Biochemist: The target is the mRNA interferase HigB: MPKHLVTQNVTKCLLIRYILCNFIAYCISMRIISTSRIIEFYTKHANSKTGLQLFISRIKALKITNLNELRNVANSVDVIGNNRVIFNIQGNNYRLIAVVLVANQTVYIRWIGTHAEYDKINANTI

The starting nanobody, numbered sequentially, is: QVQLVESGGGMVQPGGSLRLSCAASGFTFSDAYLSWVRRAPGKGPEWVSVILSDDNETSYADSVEGRFTISRDNAKNTLYLQMNSLKPEDTALYYCARIDEGPGGNAYAYWGQGTQVTVSS

In silico complex, binder last:
Amino acid sequence: MPKHLVTQNVTKCLLIRYILCNFIAYCISMRIISTSRIIEFYTKHANSKTGLQLFISRIKALKITNLNELRNVANSVDVIGNNRVIFNIQGNNYRLIAVVLVANQTVYIRWIGTHAEYDKINANTI
Amino acid sequence: QVQLVESGGGMVQPGGSLRLSCAASGFTFSDAYLSWVRRAPGKGPEWVSVILSDDNETSYADSVEGRFTISRDNAKNTLYLQMNSLKPEDTALYYCARIDEGPGGNAYAYWGQGTQVTVSS
């Protein structure tokens, strides 16, 4: 992107902040509620640490305007109803269920567990 | 149709408190993700707080964290925002919104008319 376009993007962000929340969200990094829940999990499950740290990095770098765009940037994402998304962590070893809201660029961690534990829970309600 | 009607705004001195209400109808309230959004004079919209339908999980913008509390009463189909330790910077038109981000949709498809909060001496 040329330097001139970067200046235009800042002006766009101010205008979007004034008119539409979706463009404000595009200019703001995704945030995770809560990173402490992820840290608690990988403290107890050391083999998940690298995968979950990578997940945090990837989420914070996302620039999406709708949920379908997650499928374009990740191989193992299952978007289910009510803004719920299932992420594969560390290959097939762990699953993470989140509510992802573009409206405020926030990922809400609902559940993290092993693949085997995932088979015993209801992803639509946890 | 979906209706969202905000109330409870007014004029208050710095350090004061207000409680905003949002009466909702036309959808299954208990299933909805809900938000307060504000627009200060000469500025664009700023999200303030979100409450999820599940476990009433909440989140807040940094500027209001610790001072504002979002809550919901599913029996009354009503969303609330308790605003404490109000500052002049909190002066804005406050909107209640339903988040509707279907697979191809954009956020904040449904807004109320807003309620004015003015914080001044």

Structural biologist: All structures and binding effects here are computed, not measured, and may be mistaken.

Biochemist: Binder Ile99 and Glu101 both touch target Leu101 and Ala103, and the glutamate hydrogen-bonds to Asn83 and the Val102 and Ala103 backbones. Would I99M with E101I improve the binder?

Structural biologist: Probably not; it looks far worse. No reliable binding mode emerges, perhaps because isoleucine cannot replace those hydrogen bonds.

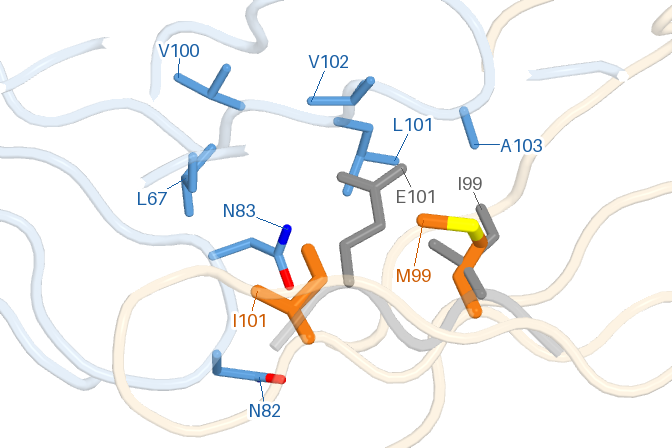
I99M and E101I overlaid on the earlier pose, with old side chains gray, new ones orange, and target residues, including Asn83 and Leu101, blue. In every panel, a dashed line is a polar contact in that particular model; some don't hold up in repeat predictions, and the text doesn't count them.

Biochemist: Binder Tyr33 hydrogen-bonds to target Asn82 and touches Asn83, Val99 and Leu101. What does Y33H, with E101D shortening that glutamate, do to affinity?

Structural biologist: It raises predicted affinity, making this mutant the incumbent. His33 keeps the bond to Asn82's backbone, while Asp101 only grazes the target. Binder Asp31 and Ser53 gain bonds to Asn82, so smaller side chains may let that loop settle closer.

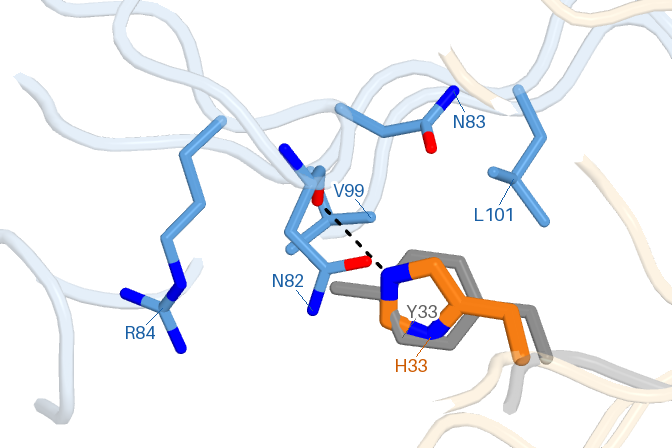
Y33H beside target Asn82, Asn83 and Val99.

Biochemist: Binder Gly104 brushes target Asn66 and Asn68, and Ala107 has no stable partner. Does the G104Y, A107V mutant bind more tightly than the incumbent?

Structural biologist: No, about as tightly in the predictions, so neither substitution stays. Tyr104 bonds backbone to backbone with target Leu67, and Val107 meets Arg17 and Cys21. The binder shifts and loses bonds to Asn82, possibly cancelling those gains.

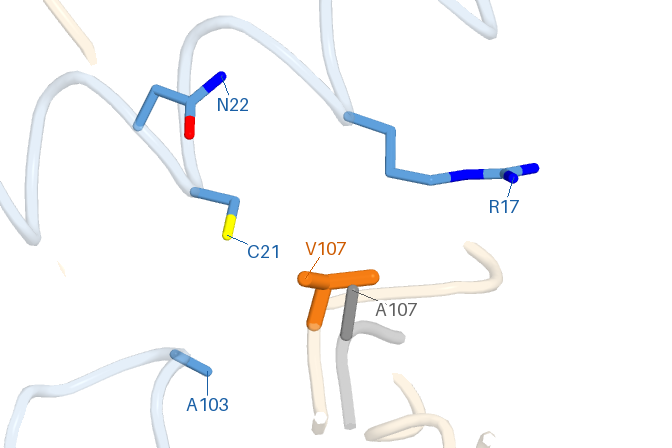
A107V near target Arg17 and Cys21.

Biochemist: Binder Ser59 hydrogen-bonds to target Asn104 and Tyr108, while Asp101 skims Asn82 and Asn83. Would S59Y with D101L help?

Structural biologist: Probably not; it looks much worse and cannot be placed confidently. Tyrosine may crowd the serine's site, or leucine may suit the polar loop poorly.

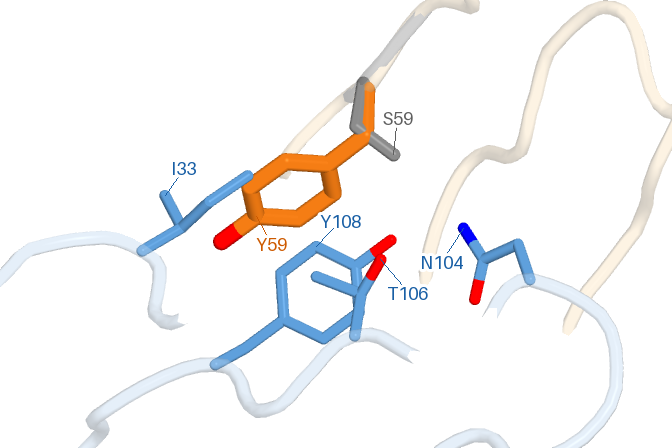
S59Y overlaid on the earlier pose near target Asn104 and Tyr108.

Biochemist: In CDR2, Asp54 and Glu57 form salt bridges with target Arg84 and Arg110, respectively. What do D54Y and E57Y do to affinity?

Structural biologist: They lower predicted affinity sharply. In a shifted pose, Tyr57 lies against target Ile33 and Tyr108, while Tyr54 makes little contact. That packing apparently cannot replace two charge pairs.

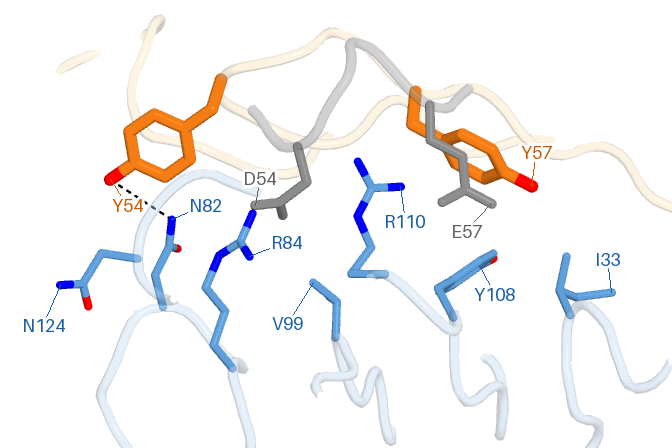
D54Y and E57Y near target Arg84, Tyr108 and Arg110.

Biochemist: Binder Ile99 rests on target Leu101, and Ala107 still lacks a partner. Does the I99A, A107K mutant bind more tightly?

Structural biologist: No, it is predicted to bind far less tightly, with no dependable pose. Alanine probably gives up hydrophobic packing, though the added charge could also hurt.

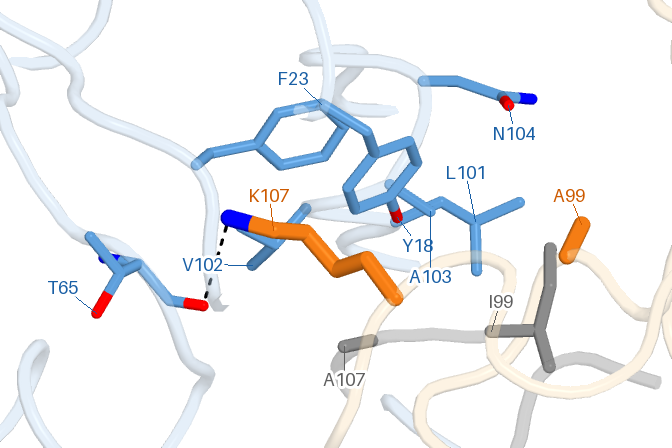
I99A and A107K with target Leu101, Val102 and Ala103.

Biochemist: Binder His33 bonds to target Asn82's backbone, and the binder's Tyr108 touches target Ala103. Would H33Y with Y108F be better?

Structural biologist: Probably not; it looks worse. Phe108 keeps its contact, but Tyr33 retains only target Val99, and binder Ser53 also loses Asn82. The larger ring may disturb the local fit.

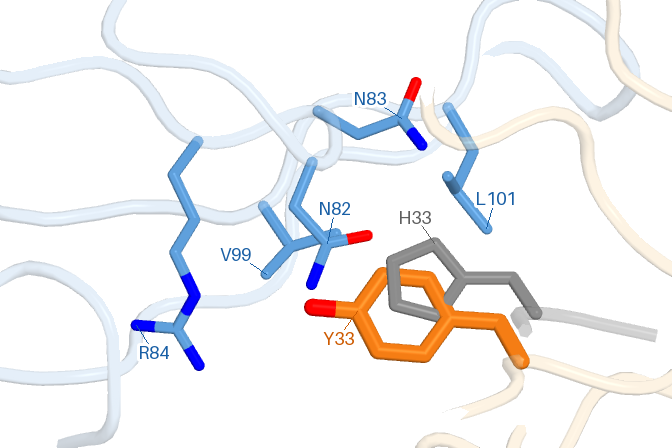
H33Y near target Asn82 and Val99.

Biochemist: Binder Leu52 nestles against target Val99, Leu101 and Tyr108, while Asp54 pairs with Arg84. How do L52S and D54S affect affinity?

Structural biologist: Computed affinity falls steeply, and no convincing complex forms. Serine is presumably too small and polar for the hydrophobic patch, and it cannot form a salt bridge.

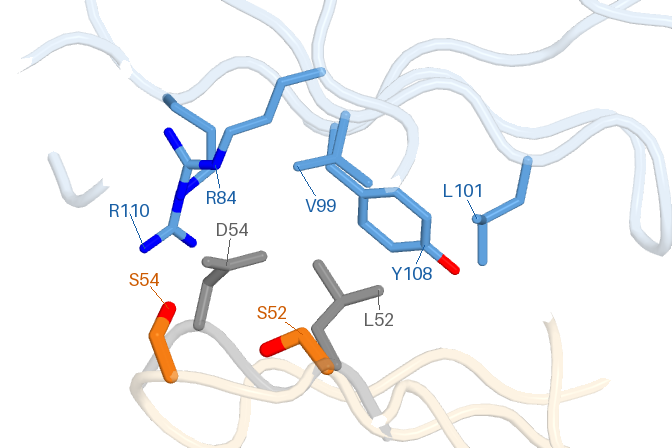
L52S and D54S overlaid on the earlier pose near target Arg84, Val99 and Tyr108.

Biochemist: Binder Asn106 bonds to target Val100's backbone and touches Leu101 and Val102. Does N106L, with L52I at that hydrophobic patch, tighten binding?

Structural biologist: No, modelled binding is much weaker and the pose uncertain. Leucine cannot make asparagine's hydrogen bond, and isoleucine branches differently from leucine; either could matter.

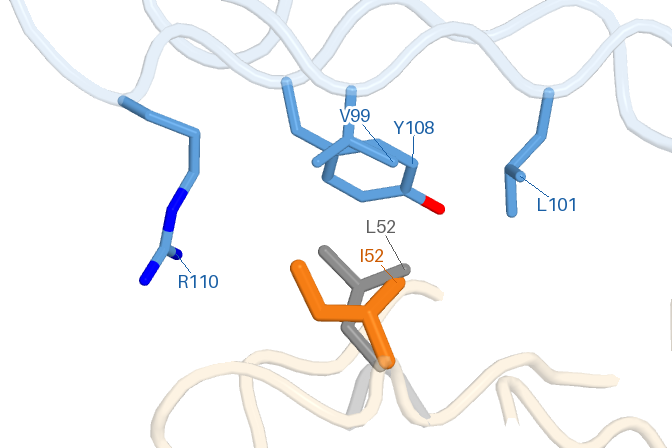
L52I overlaid on the earlier pose near target Val99, Leu101 and Tyr108.

Biochemist: Binder Ser53 bonds to target Asn82, and Pro103 grazes Asn68. Would S53Q with P103S improve things?

Structural biologist: Probably, yes, and this becomes the incumbent. Gln53 bonds to both target Asn82 and Arg84, and Ser103's backbone bonds to Asn68. Longer reach and a freer backbone may explain it. The binder shifts, giving up its Asp54 salt bridge.

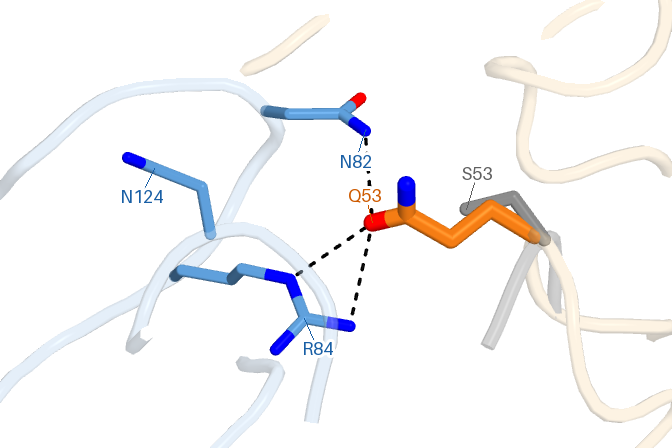
S53Q near target Asn82 and Arg84, with the old binder overlaid on the new pose.

Biochemist: Binder Asn106 now touches target Arg17, while Tyr110 has no lasting contact. What do N106H and Y110L do to affinity?

Structural biologist: Nothing meaningful; predicted affinity holds steady and the incumbent stays. The pose moves and neither new residue engages consistently, suggesting these positions contribute little here.

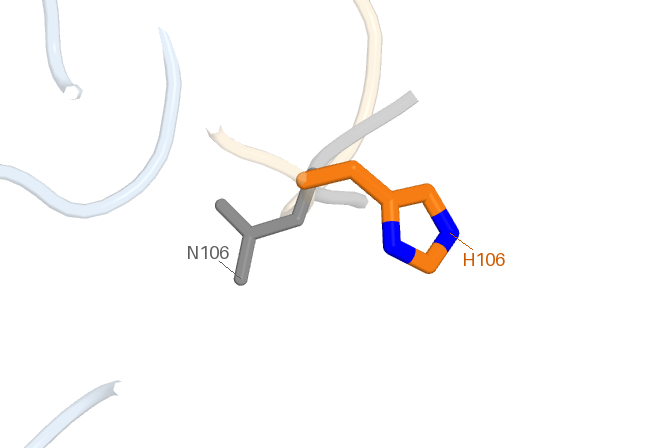
N106H, with the old binder overlaid on the new pose and no target residue close enough to draw.

Biochemist: In CDR3, the Asp100 and Ser103 backbones bond to target Asn83 and Asn68, respectively. Does the D100E, S103R mutant bind more tightly?

Structural biologist: Yes, it is predicted to, and it becomes the incumbent. Both bonds persist, while Arg103 adds a backbone bond to target Asn66 and leans on Val79. In the shifted pose, binder Trp47 and Asp101 bond to the target backbone at Ala103 and Asn82, so the benefit may be spread out.

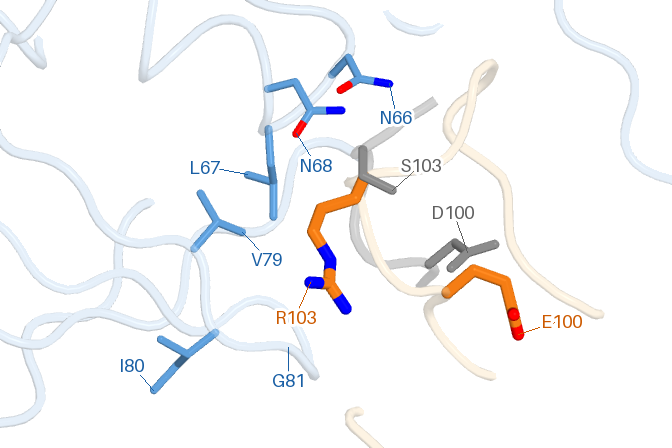
D100E and S103R with target Asn66, Asn68 and Val79.

Biochemist: Binder Gln53 bridges target Asn82 and Arg84, and Glu100's backbone holds Asn83. Would Q53S with E100N be better?

Structural biologist: Probably not; it looks worse. Asn100 keeps the backbone bond, but the pose changes and Ser53 scarcely reaches target Asn82. Lost reach is a plausible cause, although a charge disappears too.

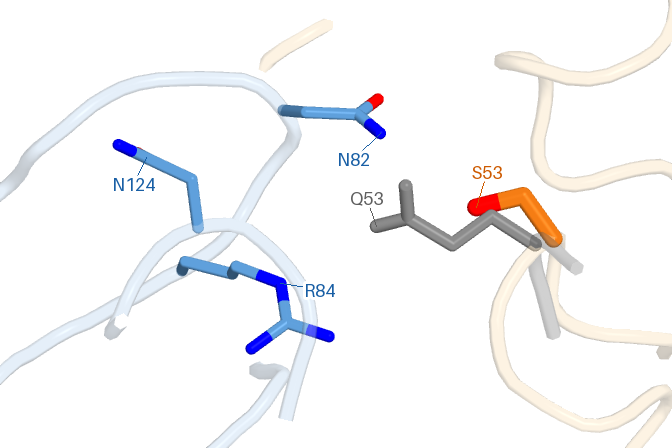
Q53S near target Asn82 and Arg84.

Biochemist: Binder Asp101 bonds to target Asn82's backbone, and Tyr110 brushes Lys3. What do D101I and Y110F do to affinity?

Structural biologist: They greatly lower expected affinity, leaving no trustworthy pose. A hydrophobic side chain facing the polar loop is the likelier culprit.

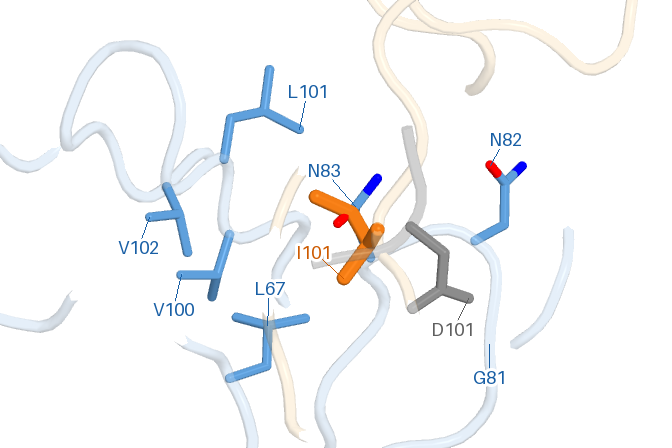
D101I overlaid on the earlier pose near target Asn82 and Asn83.

Biochemist: Binder His33 contacts target Asn82 and Val99, while Arg103 meets Asn66, Asn68 and Val79. Does the H33Y, R103Y mutant bind more tightly?

Structural biologist: No, far less tightly by prediction. Tyr33 bonds to target Asn82 and Arg84, and Tyr103 to Asn68 and Arg71, so their own contacts hardly explain it. The binder shifts and its Trp47 and Asp101 lose their bonds, which may contribute.

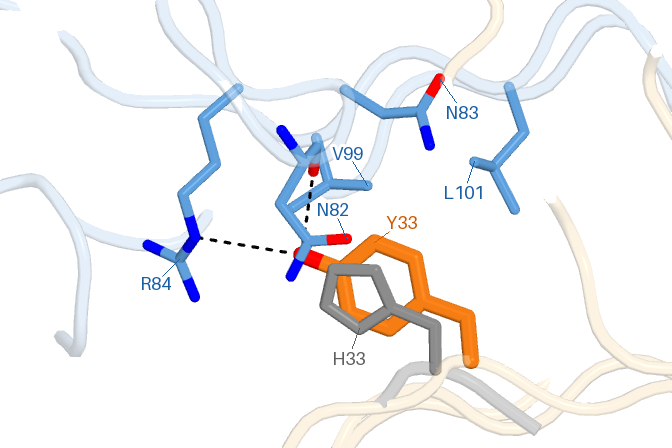
H33Y beside target Asn82, Arg84 and Val99.

Biochemist: Which design comes out best?

Structural biologist: The one carrying Y33H, S53Q, D100E, E101D and P103R, predicted to bind far better than the start: QVQLVESGGGMVQPGGSLRLSCAASGFTFSDAHLSWVRRAPGKGPEWVSVILQDDNETSYADSVEGRFTISRDNAKNTLYLQMNSLKPEDTALYYCARIEDGRGGNAYAYWGQGTQVTVSS

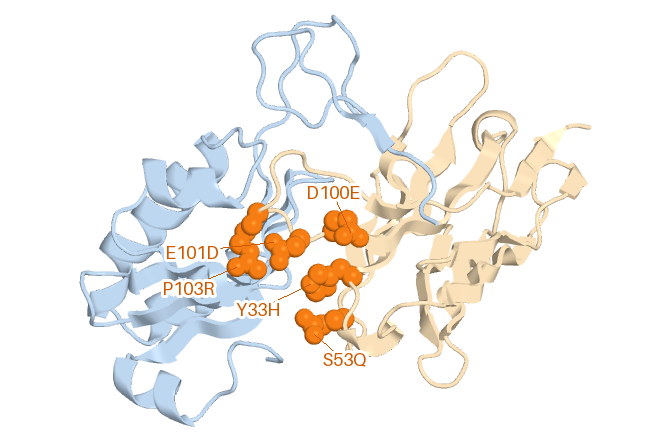
The final complex, with the target pale blue, the binder pale orange and changed side chains as orange spheres.

Biochemist: What does this target want from a binder?

Structural biologist: The predictions favor polar partners for target Asn82, Asn83 and Arg84: binder His33, Gln53 and Asp101, supported by backbone bonds. Beside them, binder Leu52 and Ile99 cover hydrophobic Val99 and Leu101, small Ser59 bonds to target Tyr108, and acidic Glu57 pairs with Arg110. The binder's backbone around Arg103 engages target Asn66 through Asn68, while framework Trp47 rests against Ile19, Ala103 and Asn104.

They disfavor hydrophobic residues at binder position 101, tyrosine at 33 or 59, shrinking 52 or 99, and replacing Asp54 and Glu57 together with aromatics. Because every substitution came paired with another, each single-position preference remains an inference.